# Nanobody design against archaeal Gar1

The target is Gar1 from the TACK group of archaea, a subunit of the H/ACA RNA-protein complex that converts uridine in RNA to pseudouridine. The binder is a 125-residue nanobody (VHH). Every structure and every claim about binding here comes from computational prediction, with nothing measured.

Target sequence: MKKLGIVLHKAKSGNIVVKGTEFFKPSLQVYDEKGKRVGFVIETFGPVASPYILVKPTTDRVRKLIGKTLYVKEVADSVEGKGN

Starting nanobody: QVQLVESGGGLVQAGGSLRLACIASGRPLSTYHVAWFRQAPGKEREFVAAIIAGVDLTYYGESVKGRFTISRDNAKNTVYLQMNRLKPEDTAVYFCAARPPGSRPDDIPEYYRFWGQGTQVTVSS

The predicted pose of the binder on its target:
């Protein structure tokens, strides 16, 4: 599991704003600290050095996520010839 | 598809205020990430501020944080930049830019598809 970032707050739309350190593709599944699926990535935006990640929740218990760290599963090899 | 026109620039004394407007036609700015960039003579474009489509988030460059405020008026299809406590170092051409949502940074000018012509701001000491 790779760290997505820390949940800042819920937007008016009901989506979750996460503060992270890198950009993530749309549609990546998002997990809580216990490995439970809680949503998926809609968009990464903001500063290149410290982006925001917008997550659409698939759980009703969004407020319990505020202040928590969220995660994604690492994608299969992204580099031909495979970095070690 | 969207055309942007900046207004509100001019000459002002240090410590003064100006309000820039980025007025759009063609499409609603509410569906775009909108940013202000500025360019002083002989320098590269510098990120000033952004307002993010779909969420009520704003983001500022370090040199203007606390002095400048970006806002959006969807009824007028306009994004504003309120500039307070202006300094001579704020002297530049100010550009409004817009891009559709996507997983891209907001502080990198190369990701912006639509640009205004710019408005000159001059701050005298």
């Amino acid at each position: 599991m790779k760290k997505l970032g820390i949940v800042l707050h819920k937007a008016k739309s009901g989506n979750i704003v996460v503060k992270g350190t890198e950009f993530f593709k749309p549609s990546l599944q998002v997990y809580d600290e216990k490995g439970k699926r809680v949503g998926f990535v809609i968009e990464t935006f903001g500063p290149v050095a410290s982006p925001y990640i917008l997550v659409k929740p698939t759980t009703d218990r969004v407020r319990k996520l505020i202040g928590k760290t969220l995660y994604v599963k690492e994608v299969a090899d992204s580099v031909e010839g495979k970095g070690n | 598809q969207v055309q942007l026109v900046e207004s509100g620039g001019g000459l002002v004394q240090a410590g003064g205020s100006l309000r820039l407007a980025c007025i759009a036609s063609g499409r609603p700015l509410s569906t775009y990430h909108v940013a202000w960039f500025r360019q002083a003579p002989g320098k590269e474009r510098e990120f000033v501020a952004a307002i993010i489509a779909g969420v009520d988030l704003t983001y500022y460059g370090e040199s203007v944080k606390g002095r400048f405020t970006i806002s959006r008026d969807n009824a007028k299809n306009t994004v504003y930049l309120q500039m307070n406590r202006l300094k001579p170092e704020d002297t530049a051409v100010y550009f409004c830019a817009a891009r559709p949502p996507g997983s891209r940074p907001d502080d990198i000018p190369e990701y912006y598809r639509f640009w205004g012509q710019g408005t000159q701001v001059t701050v005298s000491s």

Residues are numbered sequentially along each chain, without an antibody numbering scheme.

The site centers on the Gar1 segment from E43 to V48, where a strand runs into a loop. In the starting model, the nanobody's H33 in CDR1 hydrogen-bonds to E43 and rests against F45. In CDR2, I52, V55 and L57 gather around F45, and Y59 meets P47. CDR3 residues 102 to 107 follow the segment, largely through hydrogen bonds to its backbone. Each mutant is made from the working design, the best so far, and compared with it.

## I52P

The CDR2 swap I52P is predicted to strengthen binding. Isoleucine and proline both lie against the target's F45, so the contacts alone do not explain the gain. Proline may steady the loop while still offering a nonpolar surface to the aromatic ring. P52 enters the working design.

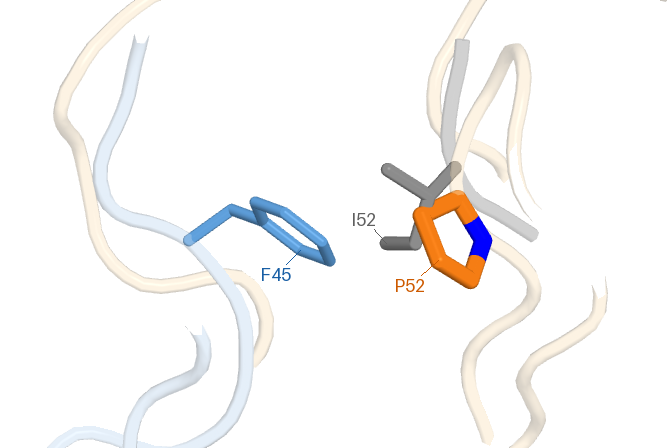
I52P beside the target's F45, with the old side chain in gray, the new one in orange and target residues in blue. In every panel, a dashed line is a polar contact in that particular model; the description keeps to bonds found in a majority of the models.

## P28A, P52I and R104Y

The mutant carrying P28A, P52I and R104Y is expected to be a weaker binder. Binder position 28 has no lasting contact in either form, I52 still touches the target's F45, and Y104 keeps the backbone hydrogen bond that arginine makes with the target's T44. Nearby, V55 gains the target's A11, while Y59 loses the target's Y52. Undoing the proline at 52 is a plausible cause, though the other swaps may contribute. None is kept.

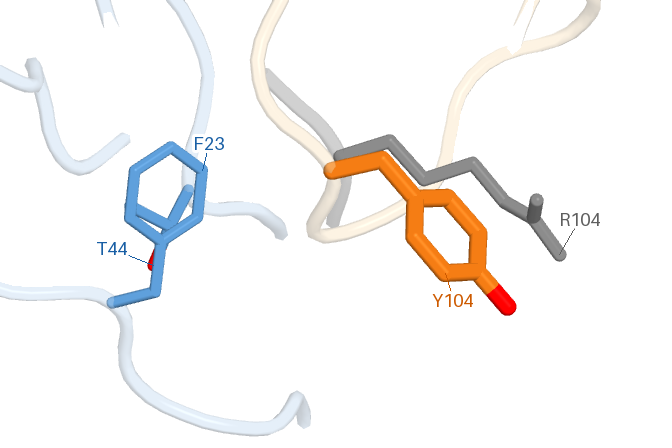
R104Y with the target's F23 and T44.

## V55T, Y59L and D107A

With V55T, Y59L and D107A together, predicted affinity decreases. T55 stays on the target's F45 but trades V17 for L54. Leucine at 59 still reaches the target's G46 and Y52, yet loses tyrosine's contact with P47 and its hydrogen bond to the G46 backbone. Alanine at 107 gives up both of aspartate's contacts, the packing against P47 and the hydrogen bond to the V48 backbone. The looser hold on this loop probably matters, but no one swap can be blamed, and all are dropped.

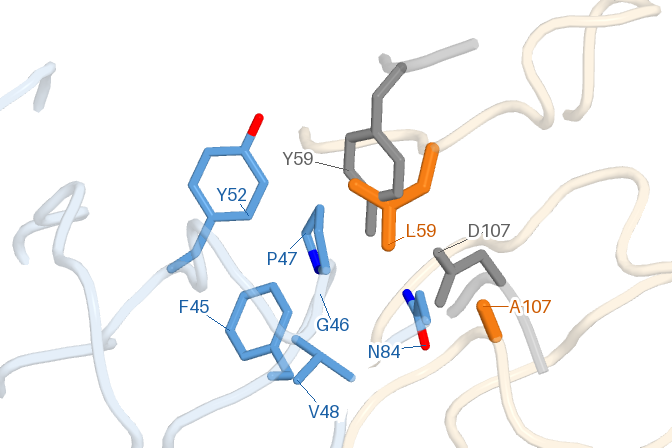
Y59L and D107A with the target's F45, G46, P47, V48 and Y52.

## D106Q

D106Q is inferior by the score. Glutamine preserves both hydrogen bonds to the target's G46 and also reaches F45. Meanwhile the binder's V55 picks up the target's A11, and H33 slips off F45. The longer side chain may disturb the packing around that ring, so the extra contact brings no net benefit. The working design keeps D106.

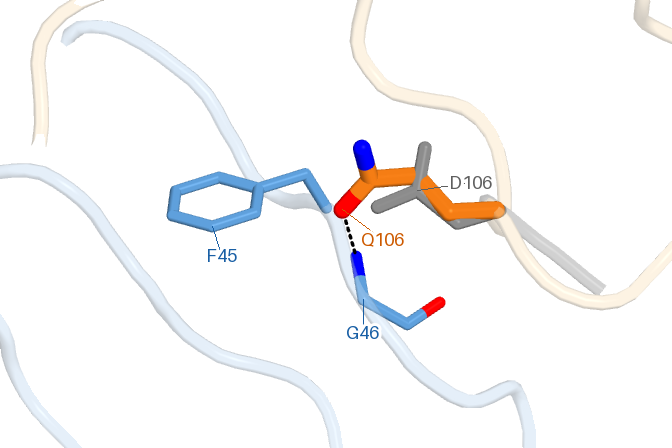
D106Q with the target's F45 and G46.

## H33K and D56T

Combining H33K with D56T is predicted to weaken binding greatly. The mutant cannot be placed reliably on Gar1, so its contacts are unknown. In the working design, H33 bonds to the target's E43 and lies against F45, whereas D56 only grazes the target's H9. That makes H33K the likelier cause: lysine could pair with glutamate, but it lacks histidine's flat, compact ring. Neither swap goes forward.

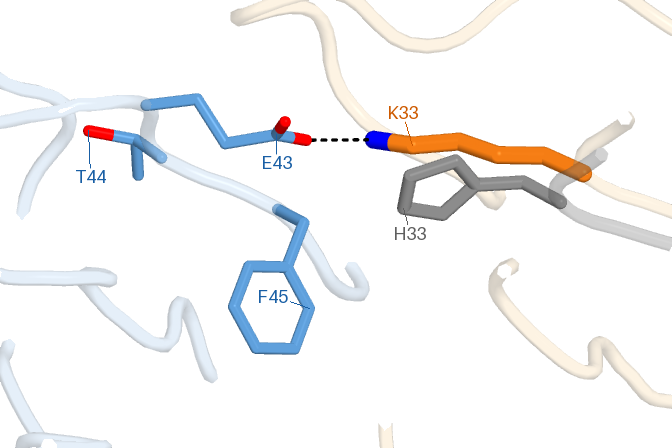
H33K with the target's E43, T44 and F45.

## V55D and L57A

The V55D and L57A mutant is expected to be a far weaker binder, and its docking is uncertain. Before the swaps, V55 covers the target's V17 and F45, and L57 covers the target's F45 and Y52. Aspartate would bring a charge onto this nonpolar patch, while alanine would leave part of it uncovered. Either could account for the loss, and both are discarded.

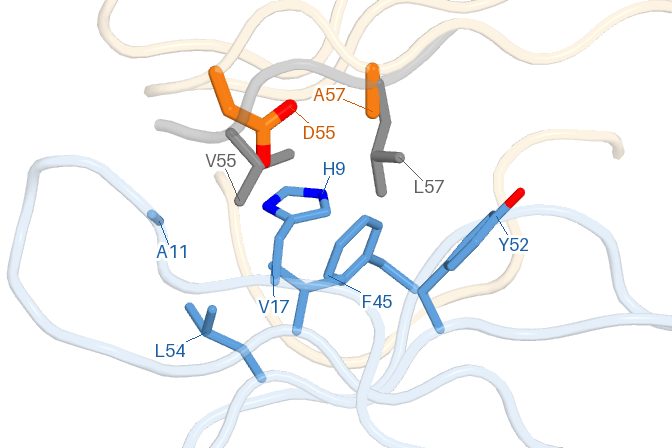
V55D and L57A, laid onto the earlier design's pose, with the target's H9, A11, V17, F45, Y52 and L54.

## D56N and Y59W

Predicted affinity increases with D56N and Y59W. Binder position 56 goes from brushing the target's H9 to having no persistent contact. Tryptophan at 59 keeps tyrosine's packing against the target's G46, P47 and Y52 and adds F45, although the hydrogen bond to the G46 backbone disappears. The broader ring may more than repay that bond, but removing the charge at 56 could also help. Both swaps join the working design.

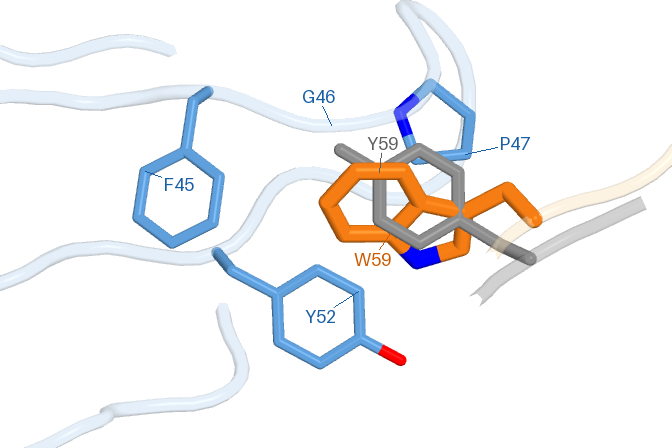
Y59W with the target's F45, G46, P47 and Y52.

## R99K

R99K, in CDR3, is predicted to weaken binding. Arginine makes only glancing contact with the target's F45, and lysine makes no consistent contact. Further along the loop, R104 loses its backbone hydrogen bond to the target's T44. Since the charge is unchanged, arginine's shape or hydrogen bonding may be supporting the CDR3 conformation. R99 stays.

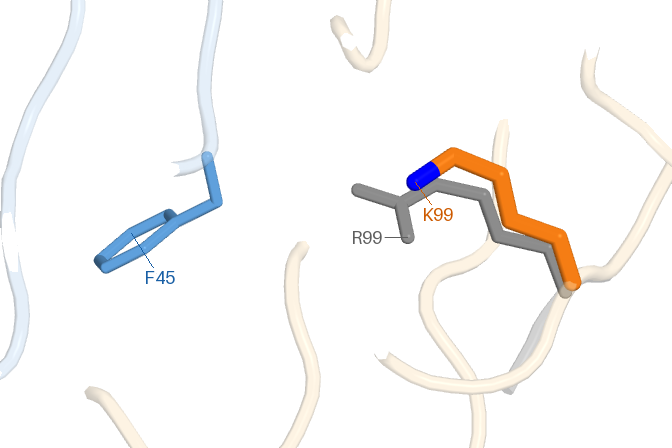
R99K with the target's F45.

## P105V

P105V is far inferior by the score. Proline sits against the target's F23 and V48, while the valine mutant has no dependable binding mode. Valine is also nonpolar and similar in size, so hydrophobicity alone seems insufficient here. Its branching next to the backbone may suit this bend of CDR3 poorly. The swap is not kept.

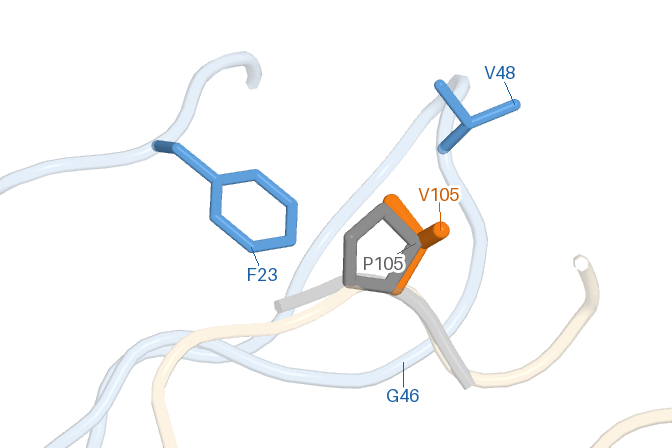
P105V with the target's F23, G46 and V48.

## L57E

Predicted affinity decreases sharply with L57E. Leucine lies against the target's F45 and Y52. Glutamate keeps Y52, leaves F45, touches H9 and V17, and forms a hydrogen bond with H9. The new bond apparently cannot offset the cost of placing a carboxylate among nonpolar side chains and losing the contact with F45. The working design retains L57.

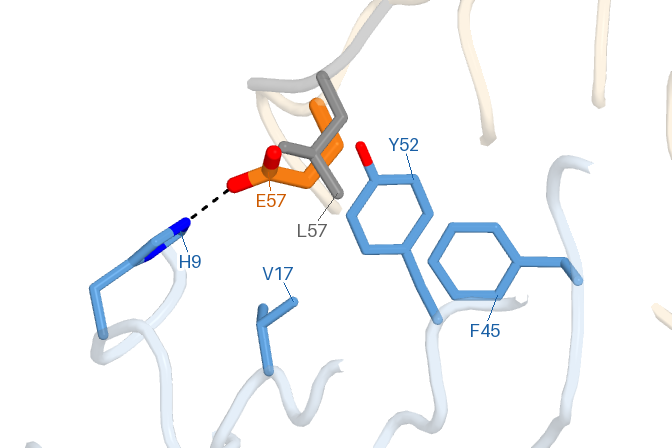
L57E with the target's H9, V17, F45 and Y52.

## R104G

The R104G mutant is expected to be a stronger binder. Position 104 bonds to the target's T44 backbone to backbone, which glycine does as readily as arginine. The neighboring S103 loses its hydrogen bond to the target's F24 backbone and its packing against T44, so the contacts do not account for the improvement. Glycine may let the loop adopt a less strained shape. G104 is carried forward.

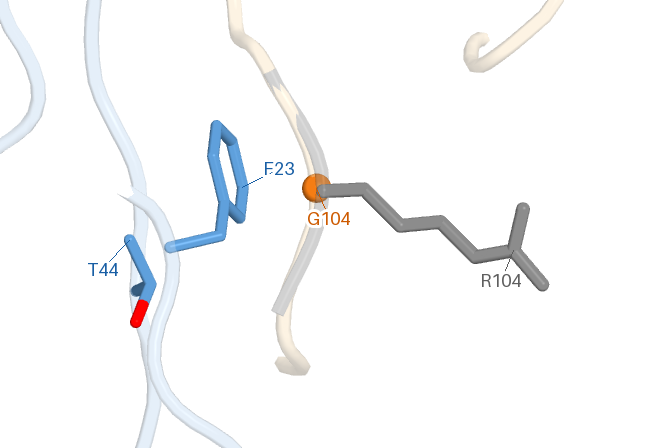
R104G with the target's F23 and T44.

## D107V

D107V is predicted to weaken binding severely, leaving no trustworthy model of the complex. Aspartate rests on the target's P47 and hydrogen-bonds to the V48 backbone. Valine could supply packing, but its side chain cannot make that bond. Together with the earlier mutant containing D107A, this suggests that a polar group matters here. D107 remains.

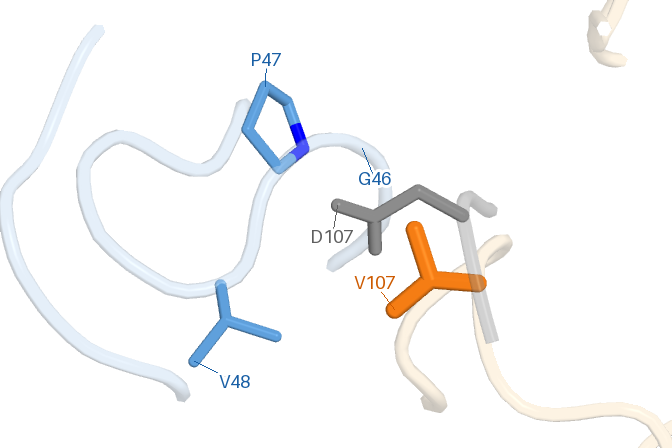
D107V with the target's G46, P47 and V48.

## P52G, G102K and P105R

Together, P52G, G102K and P105R are far inferior by the score, and the mutant's position on Gar1 is unresolved. In the working design, P52 touches the target's F45, G102 bonds through its backbone to E43, and P105 meets F23 and V48. The swaps remove both prolines and put two long, positive side chains into the binding loop. Lost packing, extra flexibility or crowding could each be responsible. All are left behind.

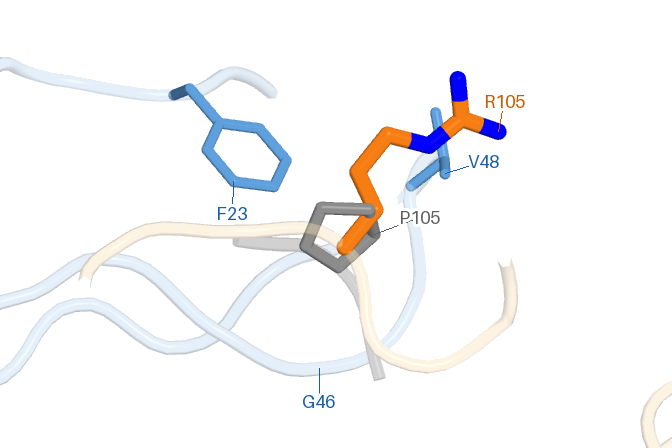
P105R with the target's F23, G46 and V48.

## G54S, D106W and D107N

Predicted affinity decreases steeply for G54S, D106W and D107N, again without a reliable placement. The binder's G54 only skims the target's A11, whereas D106 and D107 bond to the backbone at G46 and V48. Tryptophan may be too bulky beside G46, and asparagine may be a poorer hydrogen-bond acceptor for V48. The effects cannot be separated, and the working design is unchanged.

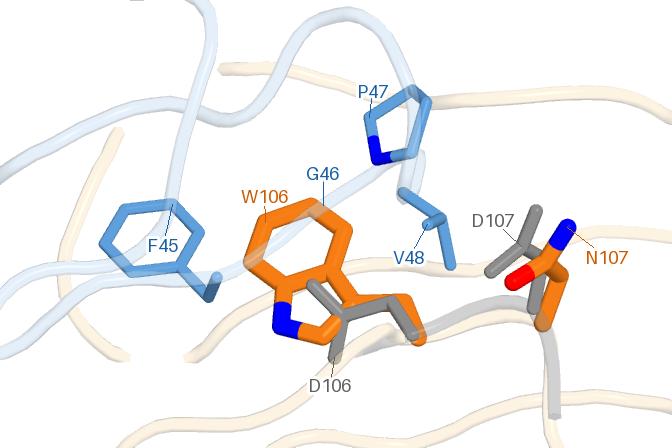
D106W and D107N with the target's F45, G46, P47 and V48.

## D106S

D106S is expected to give a weaker binder. Serine keeps the same kinds of contact with the target's G46, but the binder's H33 and L57 both lose touch with F45. H33 also comes off that ring with D106Q, which suggests that side-chain length at 106 influences how the rest of the nanobody seats. The swap is dropped.

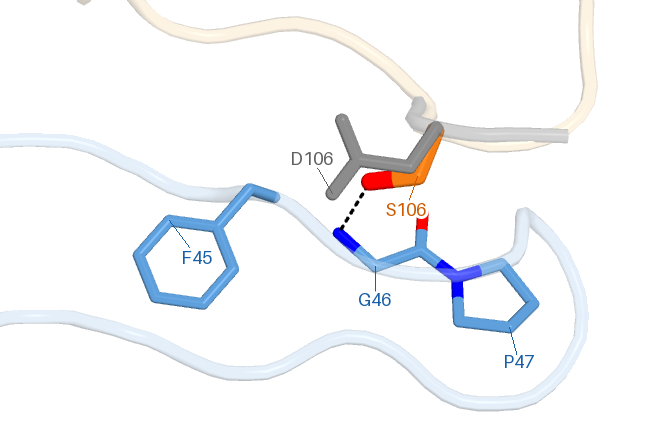
D106S with the target's F45, G46 and P47.

## G54S, P105Y and D106N

The combination of G54S, P105Y and D106N is superior by the score. S54 remains at the fringe of the target's A11. Y105 keeps the target's V48 but gives up F23, which the binder's S103 now touches. N106, close to aspartate in size and shape, preserves the packing and both hydrogen bonds at the target's G46.

No single swap can take the credit. The result does show that proline at 105 and a negative charge at 106 are dispensable in this setting, and that G54S can be tolerated. All three enter the working design.

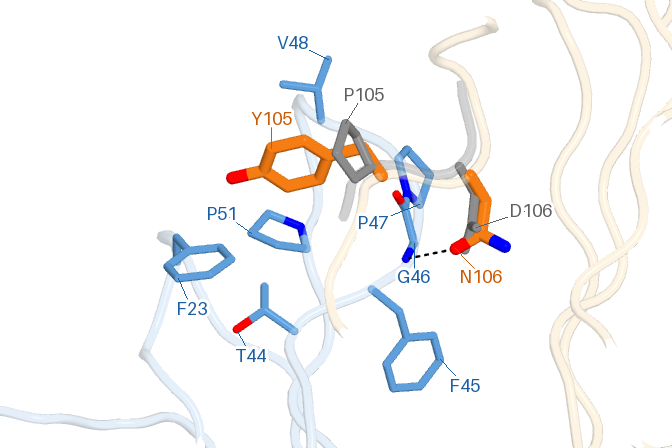
P105Y and D106N with the target's F23, T44, F45, G46, P47, V48 and P51.

## W59N and G104Y

W59N with G104Y is predicted to weaken binding heavily, and no well-defined complex emerges. Asparagine is too small to match tryptophan's coverage of the target's F45, G46, P47 and Y52. Tyrosine at 104 restricts the backbone that bonds to the target's T44, although an earlier mutant with Y104 keeps that bond. Losing the tryptophan is therefore the likelier cause, though untested alone. Neither swap is kept.

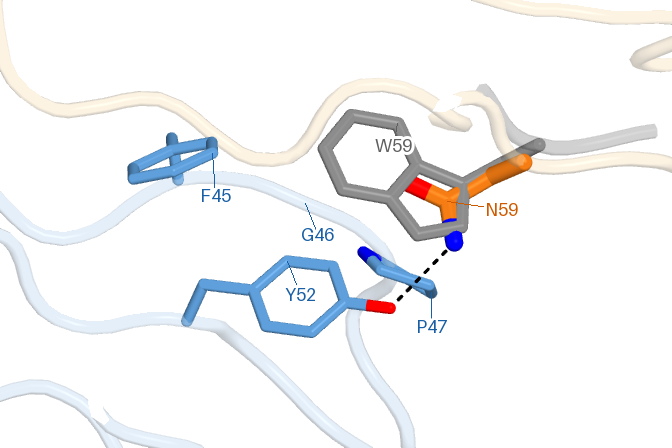
W59N with the target's F45, G46, P47 and Y52.

## The resulting design

The best design carries I52P, G54S, D56N, Y59W, R104G, P105Y and D106N. It is expected to be a far stronger binder than the starting nanobody, and its interface is modelled with confidence.

Final sequence: QVQLVESGGGLVQAGGSLRLACIASGRPLSTYHVAWFRQAPGKEREFVAAIPASVNLTWYGESVKGRFTISRDNAKNTVYLQMNRLKPEDTAVYFCAARPPGSGYNDIPEYYRFWGQGTQVTVSS

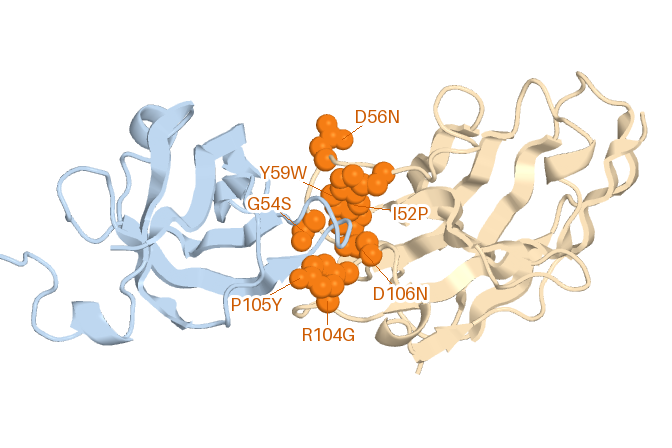
The whole final complex, with Gar1 in pale blue, the nanobody in pale orange and side chains that differ from the start as orange spheres.

## What Gar1 wants from a binder

The predictions favor nonpolar and aromatic cover around the target's F45, V17 and Y52. On the binder, that means proline at 52, valine at 55, leucine at 57 and a broad ring such as tryptophan at 59. H33 links this patch to the target's E43, and arginine is preferred to lysine at 99.

Along the target's E43 to V48 segment, the predictions favor a CDR3 that makes backbone hydrogen bonds. G102 and G104 use their own backbones, S103 bonds to T44, asparagine or aspartate at 106 fits G46, and D107 bonds to V48. At 105, proline or, alongside its companion swaps, tyrosine covers the target's V48.

The models argue against acidic residues on the nonpolar patch, valine at 105 or 107, and side chains longer or shorter than aspartate at 106. Added contacts are a poor guide on their own: L57E gains a hydrogen bond and lowers predicted affinity, while R104G costs one and raises it.